The binder in this run covers a largely hydrophobic surface made of beta strands and the loops beside them, on an unannotated protein from Nocardioides psychrotolerans. The target sequence may be just one domain of that protein.

Target: MRFVIFVIDSDTNTGGPGEMAAIDAFNDKLRANGHWVMAFGMQKPGADSIQSPDEFYSGQWIIEAEDLDTAQALAAEGSKACNRRVELRAFL

The starting design is a helical minibinder of 92 residues: NENLAKLSYMEIQRIAMMLFAFMLLKAQEKGVKIDDNATEEDKEEFAELFGEFREEFHERLREYYPNYSEEQADKILDQFLKLYKLFAKALQ

Predicted structure:
Amino acid sequence: MRFVIFVIDSDTNTGGPGEMAAIDAFNDKLRANGHWVMAFGMQKPGADSIQSPDEFYSGQWIIEAEDLDTAQALAAEGSKACNRRVELRAFL
Amino acid sequence: NENLAKLSYMEIQRIAMMLFAFMLLKAQEKGVKIDDNATEEDKEEFAELFGEFREEFHERLREYYPNYSEEQADKILDQFLKLYKLFAKALQ
């Protein structure tokens, strides 16, 4: 089953000095355990965006998981790795 | 129209992000190259997939914003795609 983990961001950068290493380790774990499908980053919208949002999605993981419980556990790991809130959605 | 309040920036962004990811998965499954090694056939197939993605995005927006024009929907989509392009190198 495929799922999407959306990363929620804001003007307040909650990432720490080890954020990139933690994200890389999480990505490596996803690959090693067969959960990796793909991932994207998204920039903060500029002042000329259609709406000037307080929050935005700054990234997404697309994962393969056996069930929702597994996907929720992976989403929690991703949230901890990037020190940001996430949303989990079924893909399709 | 008052229907604009039905979807937030993040909800519109999520729709674009999921549909774009689905398009890339379809390209991957069909063996369509999107890098510097893309043939003319790859570019034509990707253009078709992109057209389907664009039409799906328009259809999803019209469910919530029936008075949006194709031009308005294309402007929204273009703004999100610019943000993706800046982070596309994180796709590995």
């Amino acid at each position: 089953m495929r799922f999407v983990i959306f990363v929620i961001d804001s003007d307040t950068n909650t990432g720490g000095p080890g954020e990139m290493a933690a994200i890389d380790a999480f990505n490596d774990k996803l690959r090693a355990n067969g959960h990796w499908v793909m991932a994207f980053g998204m920039q903060k919208p500029g002042a000329d965006s259609i709406q000037s949002p307080d929050e935005f999605y700054s990234g997404q993981w697309i994962i393969e998981a056996e069930d929702l419980d597994t996907a929720q556990a992976l989403a929690a790991e991703g949230s901890k790795a990037c020190n940001r809130r996430v949303e989990l959605r079924a893909f399709l | 129209n008052e229907n604009l309040a039905k979807l937030s920036y993040m909800e519109i962004q999520r729709i674009a992000m999921m549909l774009f990811a689905f398009m890339l998965l379809k390209a991957q499954e069909k063996g369509v190259k999107i890098d510097d090694n893309a043939t003319e056939e790859d570019k034509e197939e990707f253009a078709e997939l992109f057209g389907e993605f664009r039409e799906e995005f328009h259809e999803r927006l019209r469910e919530y914003y029936p008075n949006y024009s194709e031009e308005q929907a294309d402007k929204i989509l273009d703004q999100f795609l610019k943000l993706y392009k800046l982070f596309a190198k994180a796709l590995q």

Its first helix lies across the target's strands, while its third helix and the loop after it meet the target around Met42 and Ile50. Every structure and binding outcome here is a computer prediction, with nothing measured. Each round makes one change to the working design, the best version so far.

## Round 1: L25I

Following L25I, the binder is predicted to hold the target about as tightly as before. Leu25, in the binder's first helix, rests against the target's Met38 and Phe91. Isoleucine keeps both and also reaches Val37 and Ile62, but the extra contact brings no clear benefit. The working design keeps leucine.

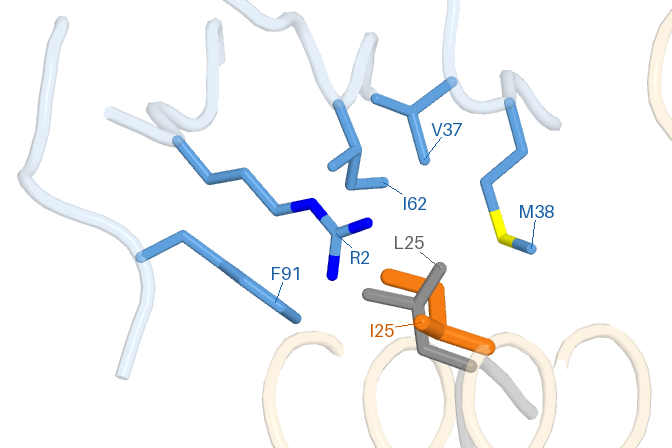
L25I beside the target's Arg2, Val37, Met38, Ile62 and Phe91, with the old side chain gray, the new one orange and target residues blue. Dashes in these pictures mark polar contacts in a single prediction; some don't hold up in repeat predictions, and the text doesn't count them.

## Round 2: F87A

With F87A, predicted binding stays put. Phe87, in the binder's fourth helix, touches the target's Gly41, and the much smaller alanine does too. The ring seems to add little, though removing it gains nothing, so Phe87 remains.

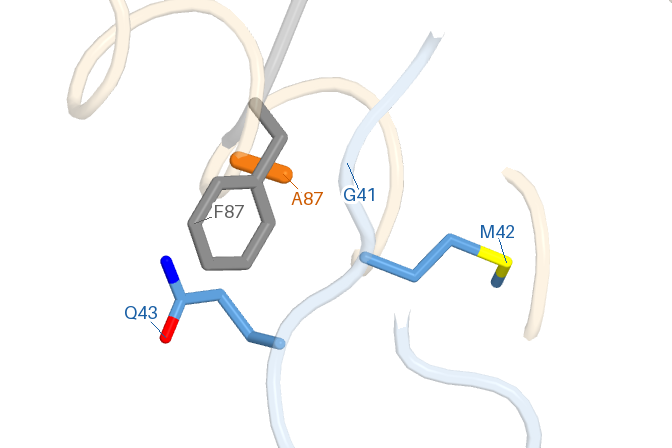
F87A with the target's Gly41, Met42 and Gln43.

## Round 3: L91V

When L91V is applied, the modelled grip on the target is essentially unchanged. Leu91, also in the binder's fourth helix, only grazes the target's Ala39 and Phe40, and valine makes no lasting contact. There was apparently little to lose, and the change is set aside.

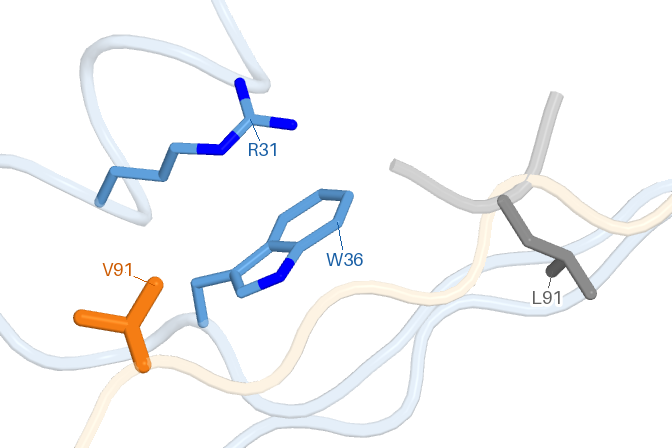
L91V with the target's Arg31 and Trp36, the old binder overlaid on the new pose.

## Round 4: I76V

The computed verdict on I76V is that it stabilizes binding. This residue in the binder's third helix leans on the target's Ile50, both as isoleucine and as valine, which is one carbon smaller. Elsewhere, the binder's Gln13 loses touch with the target's Met42, and its Phe22 with the target's Phe91. These contacts do not explain the gain. Val76 joins the working design.

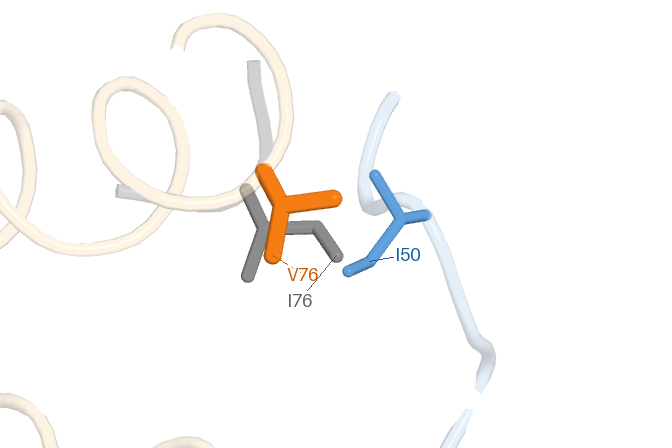
I76V next to the target's Ile50.

## Round 5: E44K

E44K leaves the predicted hold on the target as it was. Position 44 is in the binder's second helix, where neither glutamate nor lysine keeps up any contact with the target. That distance probably explains why reversing the charge matters so little. Glu44 stays.

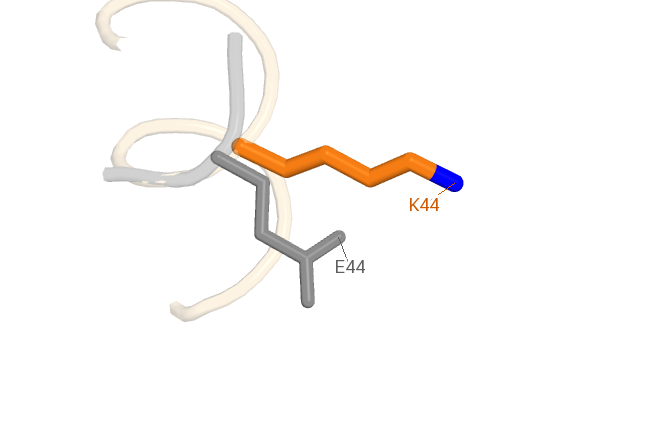
E44K, with no target residue near enough to draw.

## Round 6: L19G

The L19G change sharply decreases the binder's predicted affinity. Neither leucine nor glycine here is in regular contact with the target, yet the pose shifts. The binder's Tyr9 loses the target's Phe56 and a backbone hydrogen bond to Gln51, and its Met10 leaves the target's Ile8. A few new contacts form elsewhere without making up the difference.

Glycine favors helices poorly and leaves a gap where leucine was, so it may unsettle the first helix, which carries much of the interface. Leu19 is kept.

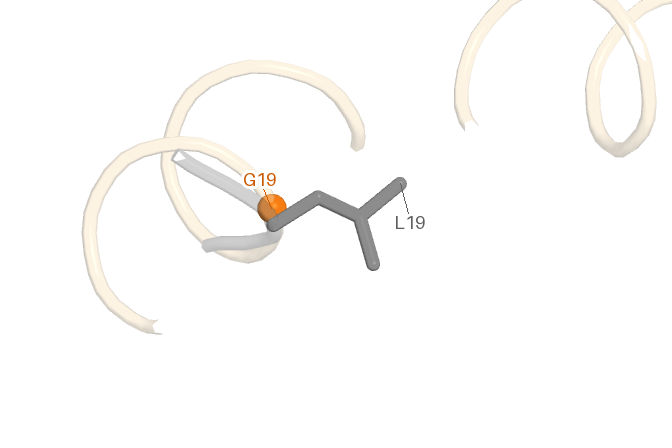
L19G, with no target residue within drawing range.

## Round 7: L24M

After L24M, the binder is expected to bind more tightly. Both leucine and methionine at this first-helix position lie against the target's Met38 and Phe40. The differences appear nearby: the binder's Met17 gains a backbone hydrogen bond to the target's Gln60, Met18 reaches the target's Arg89, and Phe22 regains the target's Phe91. The flexible, unbranched methionine may let the helix settle more closely. Met24 is carried forward alongside Val76.

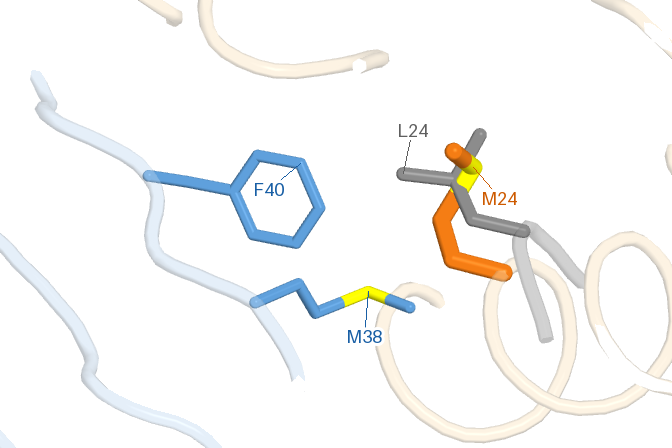
L24M against the target's Met38 and Phe40.

## Round 8: F22E

With F22E, predicted binding goes down. Phe22, in the binder's first helix, meets the target's Phe91. Glutamate still touches that ring, but a charged group is probably a poor substitute for an aromatic partner. The pose also moves, breaking the salt bridge from the binder's Glu29 to the target's Arg2 and taking the binder's Tyr9 off the target's Gln51 and Phe56. The change is dropped.

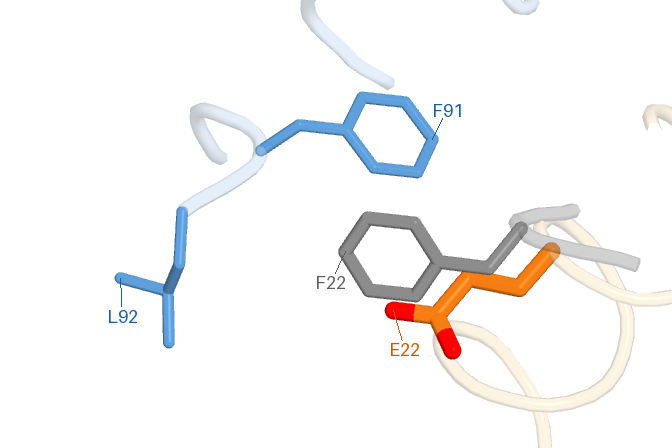
F22E near the target's Phe91 and Leu92.

## Round 9: R14G

Once R14G is made, the modelled interaction weakens greatly. Arg14, in the binder's first helix, lies against the target's Phe6, Tyr57 and Arg89, hydrogen-bonds to Tyr57 and forms a salt bridge with Glu87, despite the like charge of Arg89 close by. Glycine merely brushes Phe6 and Tyr57. Lost packing, lost polar bonds and a floppier helix could all contribute. The working design retains Arg14.

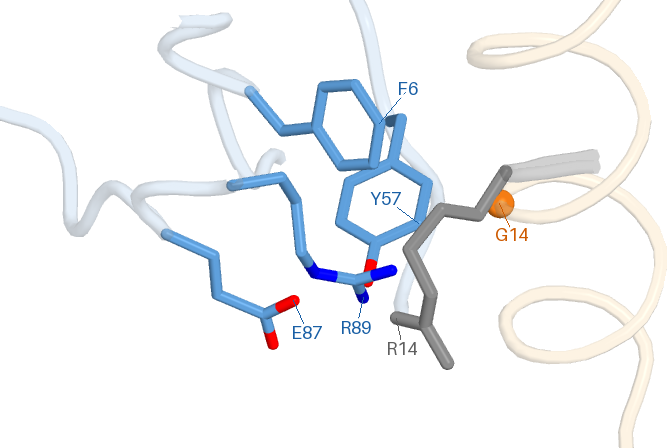
R14G with the target's Phe6, Tyr57, Glu87 and Arg89.

## Round 10: Y9K

Y9K comes out as strongly destabilizing for predicted binding. Tyr9, early in the binder's first helix, nestles among the target's Pro45, Ile50, Gln51, Pro53 and Phe56. Lysine reaches Ile50, Gln51 and Ser52 but misses both prolines and the phenylalanine, which likely prefer a broad ring to a thin, charged chain. The binder's Lys85 also loses its backbone hydrogen bond with the target's Gly41. Tyr9 stays.

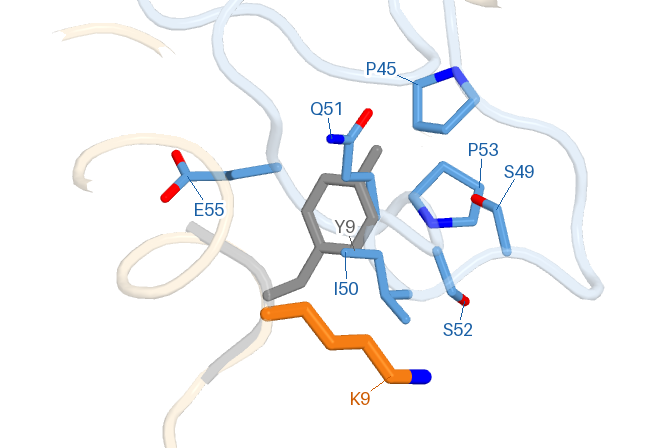
Y9K among the target's Pro45, Ser49, Ile50, Gln51, Ser52, Pro53 and Glu55.

## Round 11: L83F

L83F leaves the computed hold on the target much looser. Leu83, at the end of the binder's third helix, fits against the target's Gln43 and Pro45 and shares a backbone-to-backbone hydrogen bond with Gln43. Phenylalanine instead sits against Phe40, Gly41 and Met42. The bond to Gln43 disappears, as does the one between the binder's Lys85 and the target's Gly41. The ring may be too bulky to let the backbones pair, and the change is discarded.

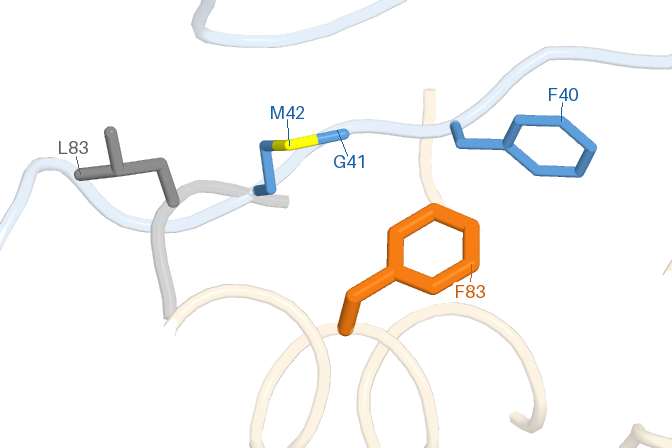
L83F with the target's Phe40, Gly41 and Met42, the old binder superimposed on the new pose.

## Round 12: Q79N

The Q79N change does not appreciably alter predicted affinity. Gln79, in the binder's third helix, hydrogen-bonds to the backbone of the target's Ile50. The shorter asparagine makes no stable contact, so this bond seems dispensable, perhaps because water can replace it. Gln79 remains.

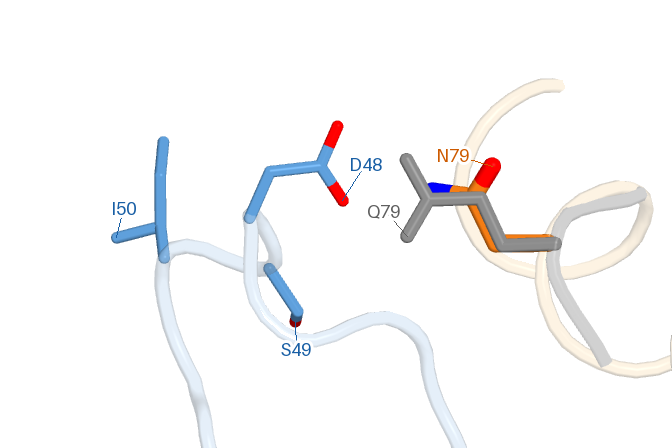
Q79N beside the target's Asp48, Ser49 and Ile50.

## Round 13: M18E

Following M18E, the binder is expected to bind about as well as the working design. Met18, in its first helix, touches the target's Val4, Phe6, Arg89 and Phe91, while glutamate keeps only Phe6. The binder's Phe22 picks up the target's Leu92, but the contacts do not really explain why so much packing can go at so little cost. The change is not adopted.

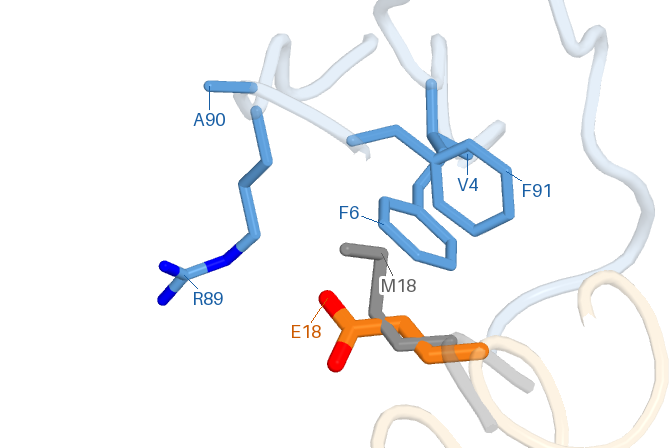
M18E with the target's Val4, Phe6, Arg89, Ala90 and Phe91.

## Round 14: R14V

With R14V, predicted binding falls steeply. Valine keeps the binder's contact with the target's Phe6 and Tyr57, but gives up the hydrogen bond to Tyr57, the salt bridge to Glu87 and the contact with Arg89. The binder's Tyr9 and Met10 lose some packing too. Since both glycine and valine fare badly, arginine's reach and charged tip probably matter, although valine is also a weak helix former. Arg14 stays.

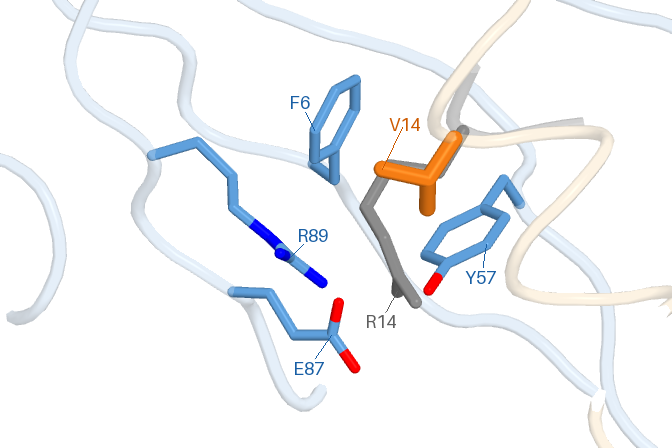
R14V with the target's Phe6, Tyr57, Glu87 and Arg89.

## Round 15: F22Y

When F22Y is applied, the modelled interaction holds about steady. The binder's tyrosine meets the target's Phe91 just as phenylalanine does. Set beside F22E, this suggests that the position accepts a polar hydroxyl on a ring more readily than a charged side chain without one. Phe22 is kept.

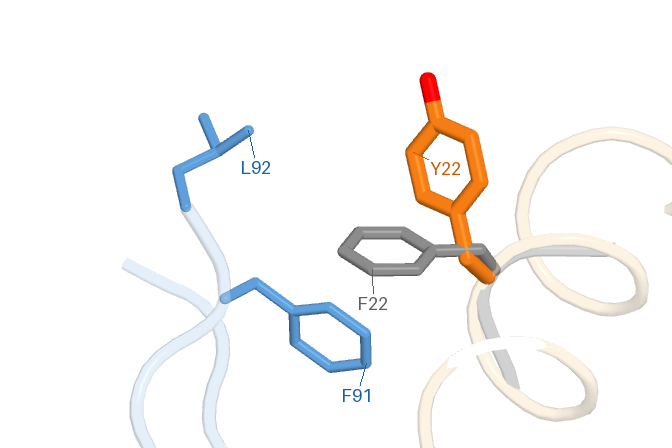
F22Y near the target's Phe91 and Leu92.

## Round 16: Y84F

The computed verdict on Y84F is that it destabilizes binding. Tyr84, in the loop after the binder's third helix, rests on the target's Phe40 and Met42 and hydrogen-bonds to Gln60. Phenylalanine lacks the hydroxyl and keeps only Met42, and some first-helix contacts slip as well. The hydroxyl likely helps hold the ring in place, and Tyr84 remains.

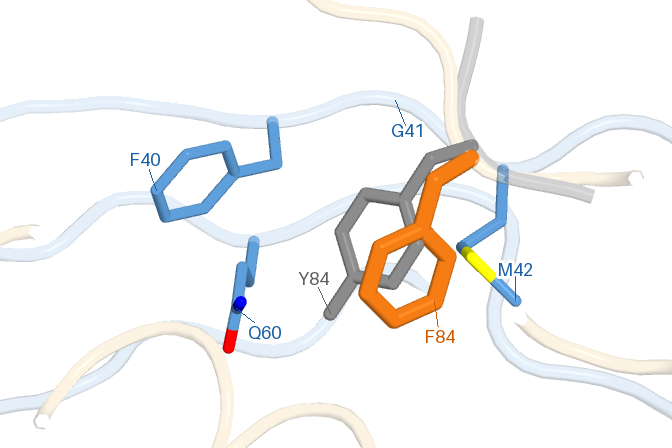
Y84F with the target's Phe40, Gly41, Met42 and Gln60.

## What this target wants

The best design overall carries L24M/I76V. It is predicted to bind far better than the starting design, and its interface is modelled with confidence.

Final design: NENLAKLSYMEIQRIAMMLFAFMMLKAQEKGVKIDDNATEEDKEEFAELFGEFREEFHERLREYYPNYSEEQADKVLDQFLKLYKLFAKALQ

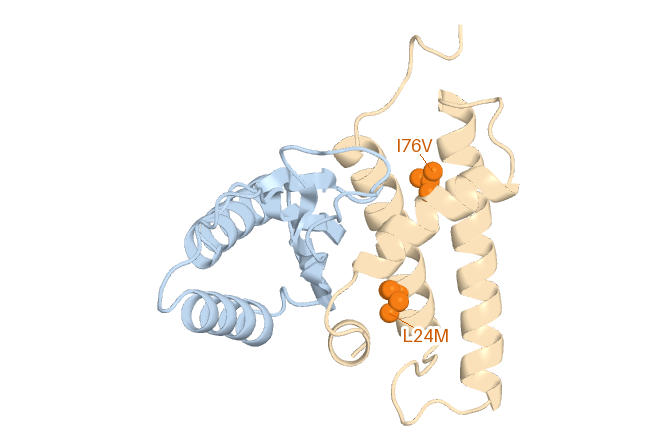
The final complex, with the target pale blue, the binder pale orange and the side chains that differ from the start as orange spheres.

The predictions favor a first helix with an aromatic ring at position 9, against the target's Pro45, Pro53 and Phe56, and arginine at 14 to reach the target's Tyr57 and Glu87. Further along, they favor phenylalanine or tyrosine at 22, facing the target's Phe91, and methionine over leucine at 24, on its Met38 and Phe40.

In the binder's third helix and adjoining loop, they prefer valine to isoleucine at 76, leucine at 83, where the backbone pairs with the target's Gln43, and tyrosine at 84 for its hydrogen bond to the target's Gln60. Binder positions 18, 25, 44, 79, 87 and 91 each tolerate the one substitution tried.

The changes to avoid, by these predictions, are lysine at 9, short uncharged residues at 14, glutamate at 22, a bulky ring at 83, loss of the hydroxyl at 84, and glycine at 19, even though that position makes no steady contact with the target.